# Nanobody substitutions at the interface with toxin CcdB

The target was toxin CcdB from Sphingomonas.

Target sequence: MARFDVYPAPEGGYWLDCQSNLLSDLNSRFIVPLRLYADIPGGDRRLNPVFAIHGIEYVMQTHLAAAISVKLLSEPIVSLVEHEYRIGSAIDILTGSY

Starting nanobody, numbered sequentially along the chain: EVQLVESGGGLVQPGGSLRLSCAASGFTFRHFAMSWVRQAPGKGLEWIGRIRSQGITKYNPSLESLVTISRDNSKNTLYLQMNSLRAEDTATYYCAREDSTGIPDDGIEGLGVWGQGTTVTVSS

Co-folded model of the target and the binder:
């Protein structure tokens, strides 16, 4: 369990872990949903960037972020750590940080 | 089985135009970014451009004035329109599917499924 790990979501799509690794003792993670780009009009903007997961394109739904219990996290399937700047920029827009 | 089949190649005169097609089957075409790539005789692979699942394109800057990529998700078909063709555009043209994770590079890295190619010859 690490920041930028990607988990299968029970509702479909994926969950992106956006919580600091320094806060891994908490019983929850700060999660942003990833939903199919083909189904989400207006994606691929700074707030809602598009990432591929094994070729299939997903939109980071930053404005739908939620705390999720660690008990609901299965095994991660992949990491987006190489895109930390893009993900961080989306979170900064949501929170008003510059 | 996952397949990509290019068509529409052939002989064309300099200054002419040509539209290539790529028929996709065996996967959910509308979910994937797709690319066109070409290989001139005796040369390496040259990435032409990419189209995302909702139609946003990006092109190799050296080619972007000459080509247009489009897709019809209802027909599982990818297109390459080429205009003002020159002898140096003689090549085998491939369509390819993005299989990487993250943001695809501007190039052939991450392309995991390829067609057999269609040959375009520009000659008078």
């Amino acid at each position: 369990m690490a920041r930028f790990d990607v988990y299968p979501a029970p509702e479909g799509g994926y969950w992106l872990d956006c919580q600091s690794n320094l806060l891994s003792d908490l019983n929850s993670r700060f999660i942003v949903p990833l939903r199919l780009y083909a189904d989400i009009p207006g994606g691929d903007r700074r707030l809602n960037p598009v990432f591929a997961i094994h070729g299939i394109e997903y939109v980071m739904q930053t404005h739908l972020a939620a705390a999720i219990s660690v008990k609901l996290l299965s095994e991660p399937i992949v990491s987006l750590v190489e895109h930390e700047y893009r993900i961080g920029s989306a979170i900064d827009i949501l929170t008003g940080s510059y | 089985e996952v397949q990509l089949v290019e068509s529409g190649g052939g002989l064309v005169q300099p200054g002419g135009s040509l539209r290539l097609s790529c028929a996709a089957s065996g996967f959910t075409f509308r979910h994937f970014a797709m690319s066109w790539v070409r290989q001139a005789p005796g040369k390496g692979l040259e990435w032409i451009g990419r189209i995302r699942s909702q139609g946003i394109t990006k092109y190799n800057p050296s080619l972007e004035s000459l080509v247009t990529i489009s897709r019809d998700n209802s027909k599982n078909t990818l297109y390459l329109q080429m205009n003002s063709l020159r002898a140096e555009d003689t090549a085998t043209y491939y369509c390819a599917r993005e299989d990487s994770t993250g943001i695809p590079d501007d190039g052939i890295e991450g392309l995991g499924v390829w067609g057999q190619g269609t040959t375009v010859t520009v000659s008078s």

None of these nanobodies was made or assayed, so every structure and outcome is a computed prediction.

## CDR3 along the target's 51–55 segment, CDR2 beside its Y37

The first mutant carried D99->R in CDR3, and predicted affinity fell sharply. The aspartate had only grazed target H54 and G55, yet with arginine the nanobody could not be placed reliably on the toxin. Such light contact hardly explained the loss, though a longer side chain of opposite charge may have disturbed the shape of CDR3.

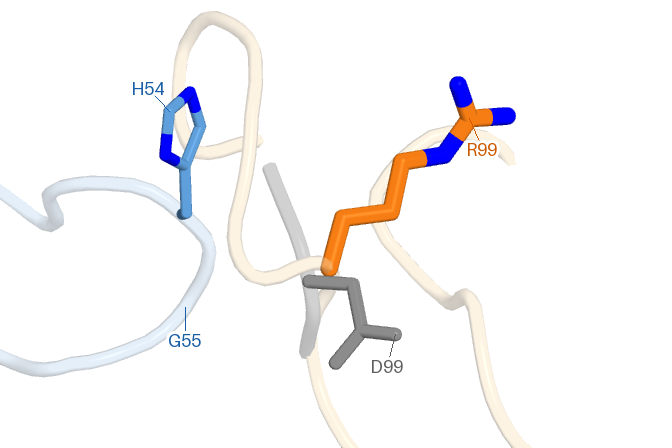
D99->R overlaid on the parent's pose near target H54 and G55, with the old side chain gray, the new one orange and target residues blue. Each close-up shows one of several predicted models, with close polar atoms joined by dashes; a bond that most other predictions lack is treated as absent in the text.

With I56->D in CDR2, predicted affinity rose. The binder's isoleucine had brushed target Y37 and D44, whereas the aspartate lay against Y37 and hydrogen-bonded to it, a natural pairing for a carboxylate and a tyrosine hydroxyl. Binder S53 also settled against target A38. These gains apparently outweighed the loss of a salt bridge between binder R52 and target D44, and this mutant became the parent.

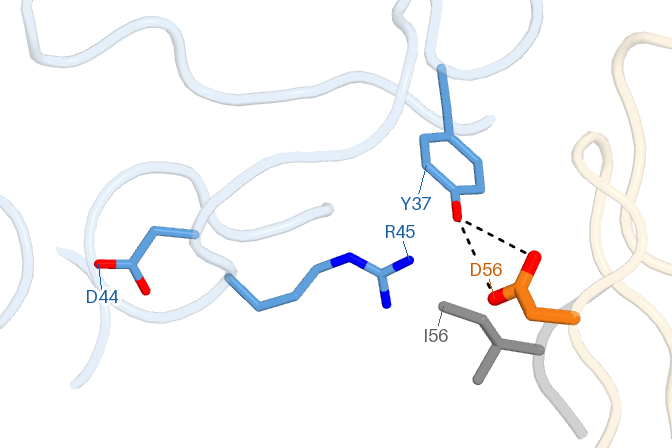
I56->D with target Y37, D44 and R45.

G102->M, in CDR3, was predicted to destabilize the complex severely. The glycine had formed a main-chain hydrogen bond with A52, in a target strand, and the methionine mutant had no dependable binding mode. Backbone pairing brings chains close together, which probably left little room for a side chain.

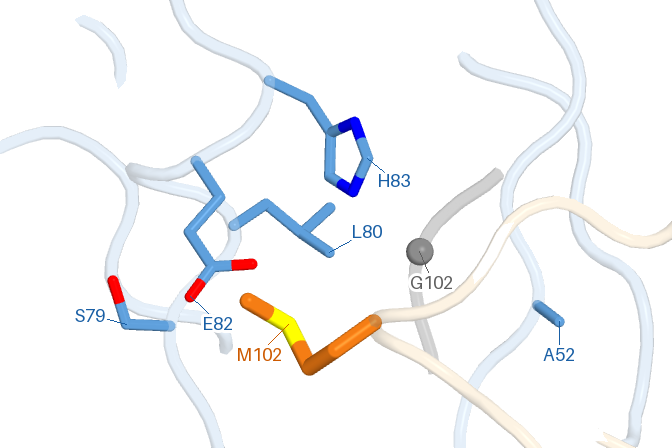
G102->M superposed on the parent's pose, with target A52, L80, E82 and H83.

The CDR3 double mutant E98->D and I103->P scored above the parent and replaced it. Binder residue 98 only skimmed target G55 with either acid. Proline kept the isoleucine's packing against target F51 and H83 but gave up the contact with R86 and the backbone hydrogen bond to H83. These changes offered no obvious reason for a gain, and this mutant alone could not show which substitution was responsible.

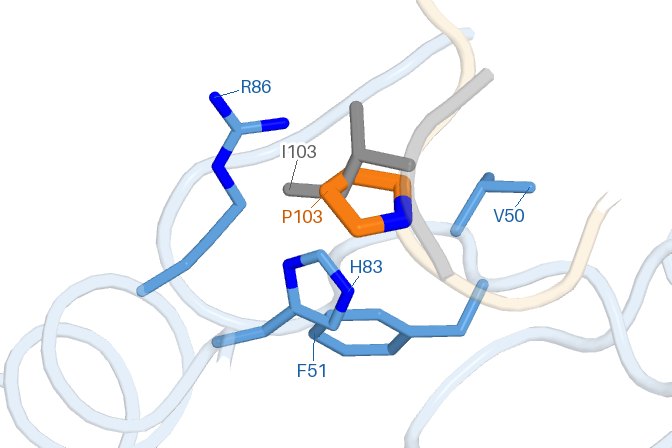
I103->P with target V50, F51, H83 and R86.

Predicted affinity decreased greatly with D56->A. Alanine made no lasting contact with the toxin, so the hydrogen bond and packing at target Y37 disappeared, as did the contact of binder S53 with target A38. The aspartate's earlier advantage therefore seemed to come from its own interactions, beyond simply removing the bulk of isoleucine.

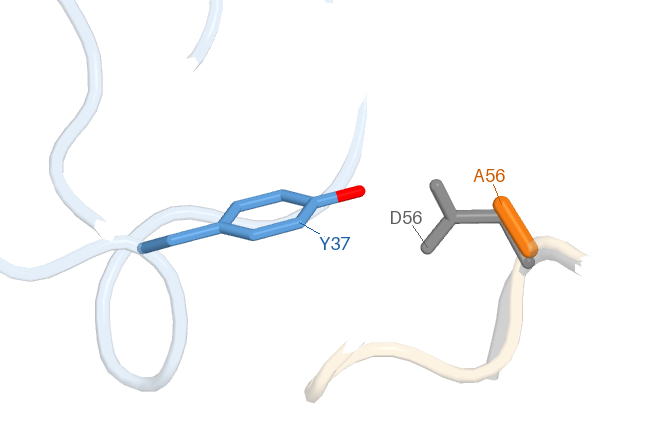
D56->A beside target Y37.

G102->F was expected to reduce affinity drastically. Where glycine had paired with the backbone of target A52, phenylalanine left no trustworthy model of the complex. Target F51 and L80 offered hydrophobic surface nearby, but the ring, like methionine, presumably could not fit while the backbones stayed together.

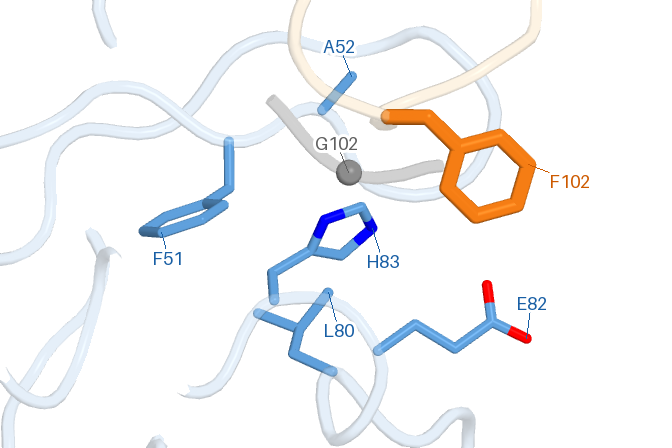
G102->F overlaid on the parent's pose among target F51, A52, L80 and H83.

The D99->Y mutant scored far below the parent. In that parent, binder D99 formed a main-chain hydrogen bond with target G55, and tyrosine exchanged it for packing against target H54. Although any residue could in principle supply the same backbone atoms, the large ring probably shifted the loop enough to misalign them.

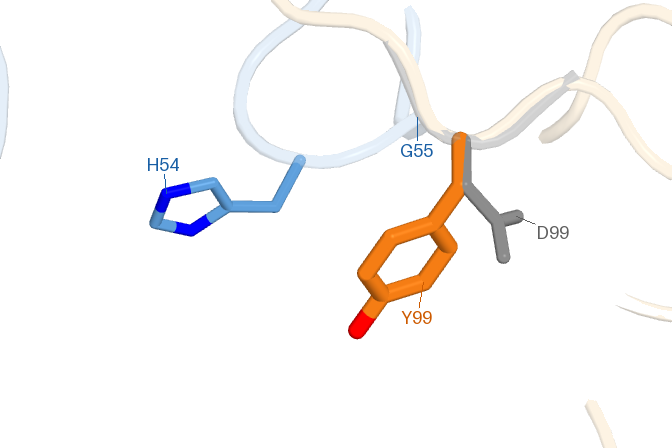
D99->Y next to target H54 and G55.

When the parent received T101->R, predicted affinity fell steeply. Threonine had rested on target I53 and V78 while hydrogen-bonding to the backbone of H54, a dual role suited to a small side chain with both a methyl and a hydroxyl. The arginine mutant could not be positioned with confidence, plausibly because a long, charged residue fitted this partly hydrophobic site poorly.

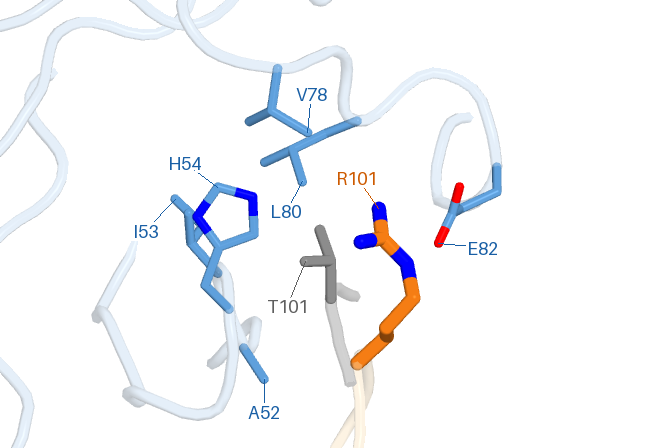
T101->R with target I53, H54, V78, L80 and E82.

## The target's 36–41 and 50–57 stretches

Combining F32->Y in CDR1 with Q54->V in CDR2 decreased predicted affinity. Tyrosine covered target G55 and I56 as phenylalanine had. Valine retained the glutamine's packing against target Y37 and P41 but, lacking a side-chain amide, lost the hydrogen bonds to the backbone of Y37 and A38. Binder R30 and S53 also stopped packing against target A38, and binder D56 against target Y37. The contacts pointed toward the valine, although neither substitution was examined alone.

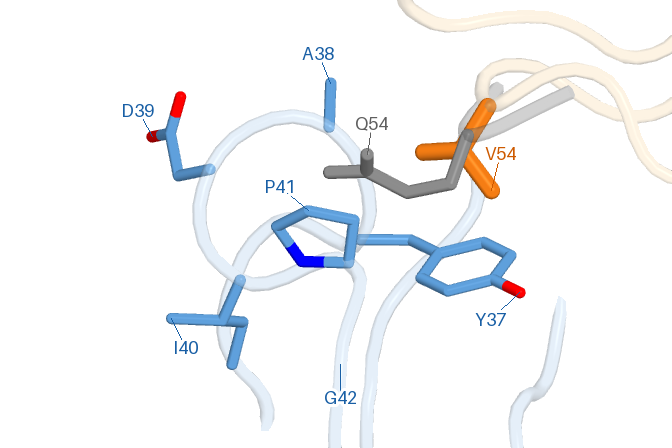
Q54->V beside the target stretch from Y37 to G42.

R52->Y in CDR2, together with D99->G in CDR3, was predicted to destabilize the complex strongly. The arginine had leaned on target Y37 and E57, and tyrosine kept only E57. Glycine lost the main-chain bond to target G55, and a new backbone bond between binder S100 and target H54 did not make up the difference. Reduced CDR2 packing, a more flexible CDR3, or both could have been responsible.

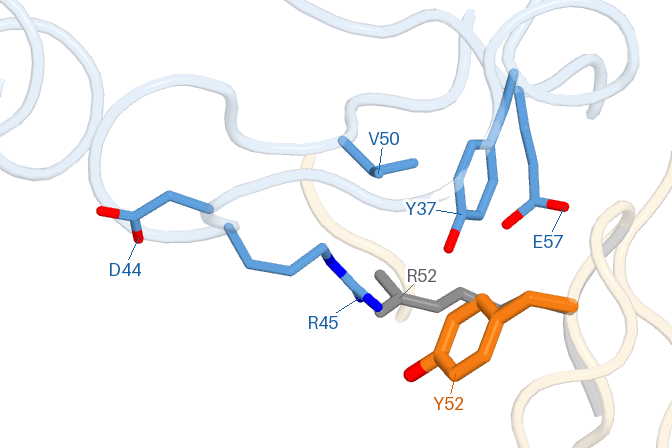
R52->Y with target Y37, D44, V50 and E57.

The mutant bearing D56->I and T101->M scored far below the parent. It yielded no reliable complex, so only the old contacts could be read. Isoleucine removed the carboxylate that had bonded to target Y37, undoing an earlier gain. Methionine replaced the compact threonine that had engaged target I53, H54 and V78. The share of each in the loss remained unresolved.

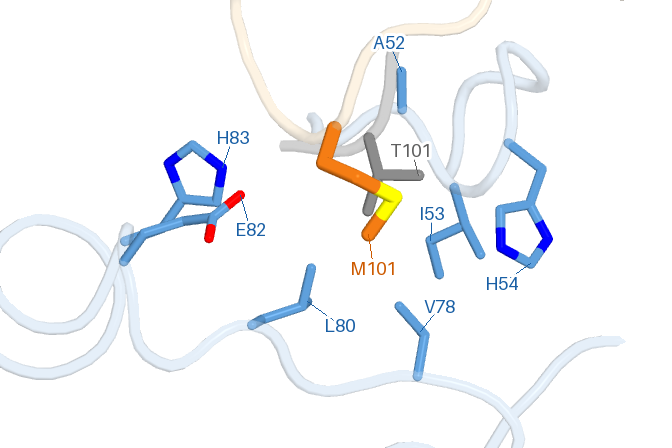
T101->M among target I53, H54, V78 and L80.

G102->A was expected to reduce affinity greatly. The main-chain hydrogen bond to target A52 was gone, and alanine made only glancing contact with target F51, A52 and H83. Alongside methionine and phenylalanine, this suggested that even a methyl group was too much, either for lack of space or because the loop needed backbone angles that glycine adopts most easily.

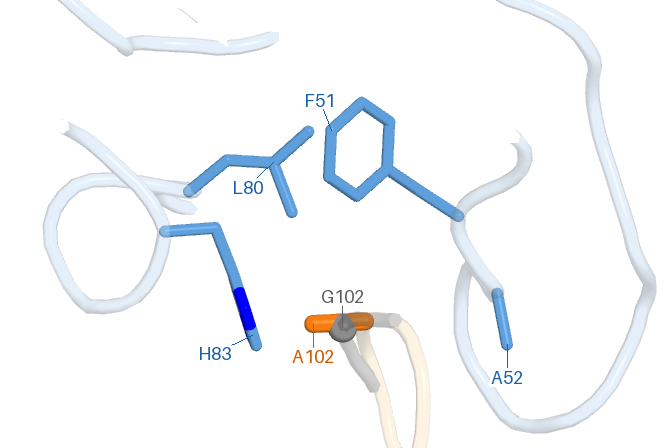
G102->A with target F51, A52, L80 and H83.

In CDR1, H31->W brought a large fall in predicted affinity. Histidine had nestled against target L36 and I56 while its backbone bonded to that of E57. With tryptophan, no convincing arrangement of the two proteins emerged. A bigger ring can suit aliphatic neighbors, but here it may have been too large to let the main chains meet.

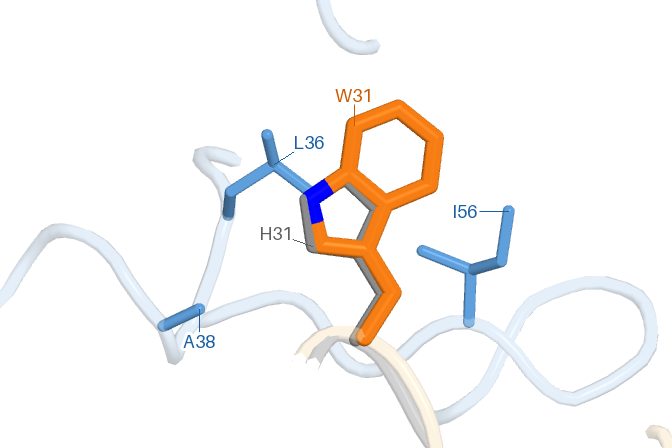
H31->W superposed on the parent's pose near target L36, A38 and I56.

## CDR3 against target F51, H83 and R86

P103->I increased predicted affinity, and the mutant became the parent. Isoleucine preserved the packing against target F51 and H83, reached R86 again and restored the backbone hydrogen bond to H83. Proline has a constrained backbone and no amide hydrogen, and its ring extends less far, which probably explained the difference.

This reversion also untangled the earlier pairing of E98->D with I103->P. Proline had been a liability beside D98, so the gain belonged to E98->D. The faint contact with target G55 did not account for it, though the shorter acid might have supported the base of CDR3 better.

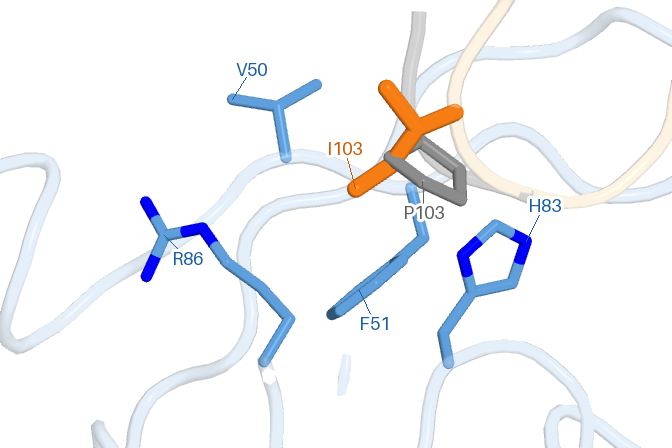
P103->I with target V50, F51, H83 and R86.

## CDR1 and the base of CDR3

The CDR1 substitution A33->N was predicted to destabilize the complex substantially. Alanine had made marginal contact with target G55 and E57. Asparagine hydrogen-bonded to E57, and binder P104 came to rest against the same residue. However, binder H31 lost its main-chain bond to target E57, and binder R30 and S53 lost their packing against target A38. Accommodating the larger side chain seemed to pull its neighbors out of register, costing more than the new bond provided.

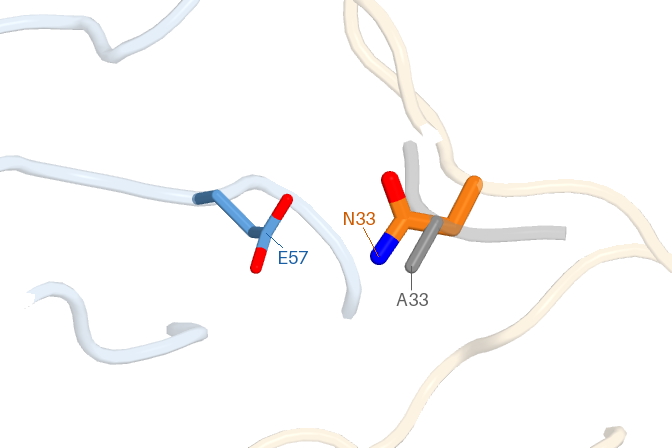
A33->N beside target E57.

With D98->R, predicted affinity decreased sharply. The aspartate had scarcely reached target G55, yet the arginine mutant had no credible bound arrangement. Direct contacts again gave no explanation. The order of preference, aspartate over glutamate with arginine far below aspartate, was consistent with a short acidic residue helping to organize the loop.

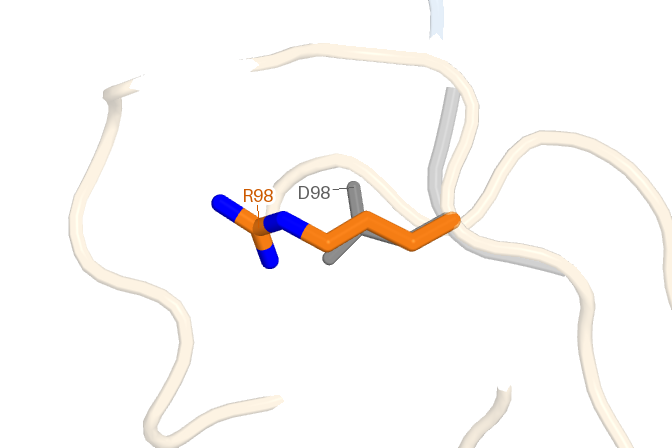
D98->R overlaid on the parent's pose, with no target residue near enough to be drawn.

The R30->T mutant, altered in CDR1, scored far below the parent. Arginine had lain across target A38 and formed a salt bridge with D39, both in a helical segment. Threonine, short and uncharged, held no persistent contact with the toxin. Binder S53 also left target A38, and binder Q54 lost its bonds to the backbone of target Y37 and A38, suggesting that the arginine helped seat CDR2 as well.

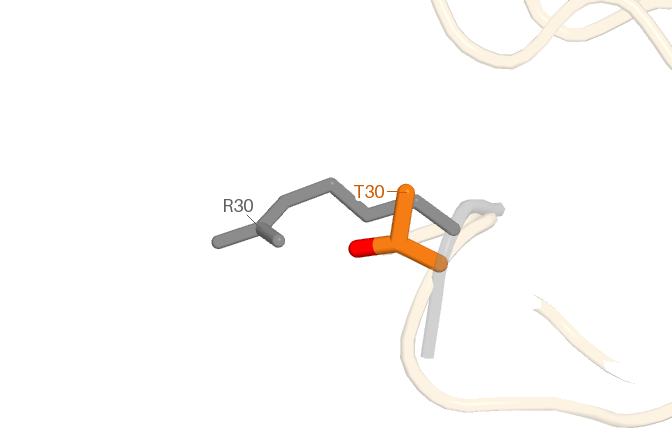
R30->T with the parent laid onto the mutant's pose and no target residue near enough to be drawn.

## The interface as a whole

The best design was the parent produced by P103->I. It differed from the starting nanobody only by I56->D and E98->D, scored far above it, and had a confidently predicted interface.

Final nanobody sequence: EVQLVESGGGLVQPGGSLRLSCAASGFTFRHFAMSWVRQAPGKGLEWIGRIRSQGDTKYNPSLESLVTISRDNSKNTLYLQMNSLRAEDTATYYCARDDSTGIPDDGIEGLGVWGQGTTVTVSS

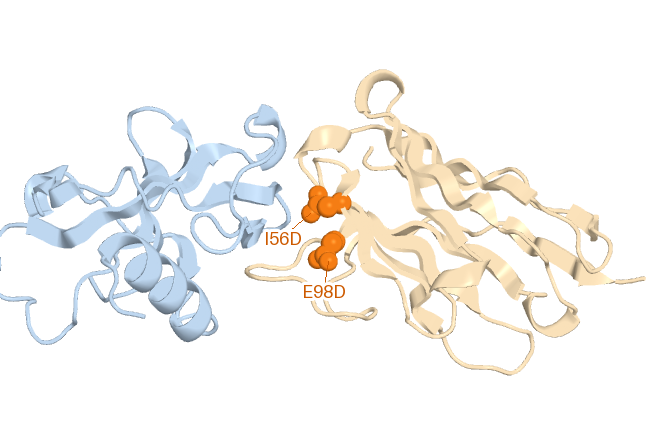
The whole final complex, with the target pale blue, the binder pale orange and the side chains that differ from the start shown as orange spheres.

The predictions favored a binder whose CDR3 ran closely along the toxin's backbone, with binder D99 and S100 bonded to target G55 and binder G102 to target A52. That arrangement appeared to need glycine at 102 and a small residue with both polar and nonpolar character, threonine, at 101. Isoleucine was preferred to proline at 103, against target F51, H83 and R86, and aspartate was the best residue examined at both 98 and 99.

Around the target's 37–39 helix, the predictions favored well-placed polar side chains: binder R30 for the charge of target D39, binder D56 for target Y37 and, less certainly, binder Q54 for the helix backbone. The rings of binder H31 and F32 covered target I56, while binder R52 and S53 engaged target E57.

The changes to avoid, by these predictions, were any side chain at binder position 102, extra bulk at 31, 33 or 99, arginine at 98, 99 or 101, and loss of the charged groups at 30 and 56. New side-chain contacts did not compensate when the existing backbone pairing with the toxin was broken.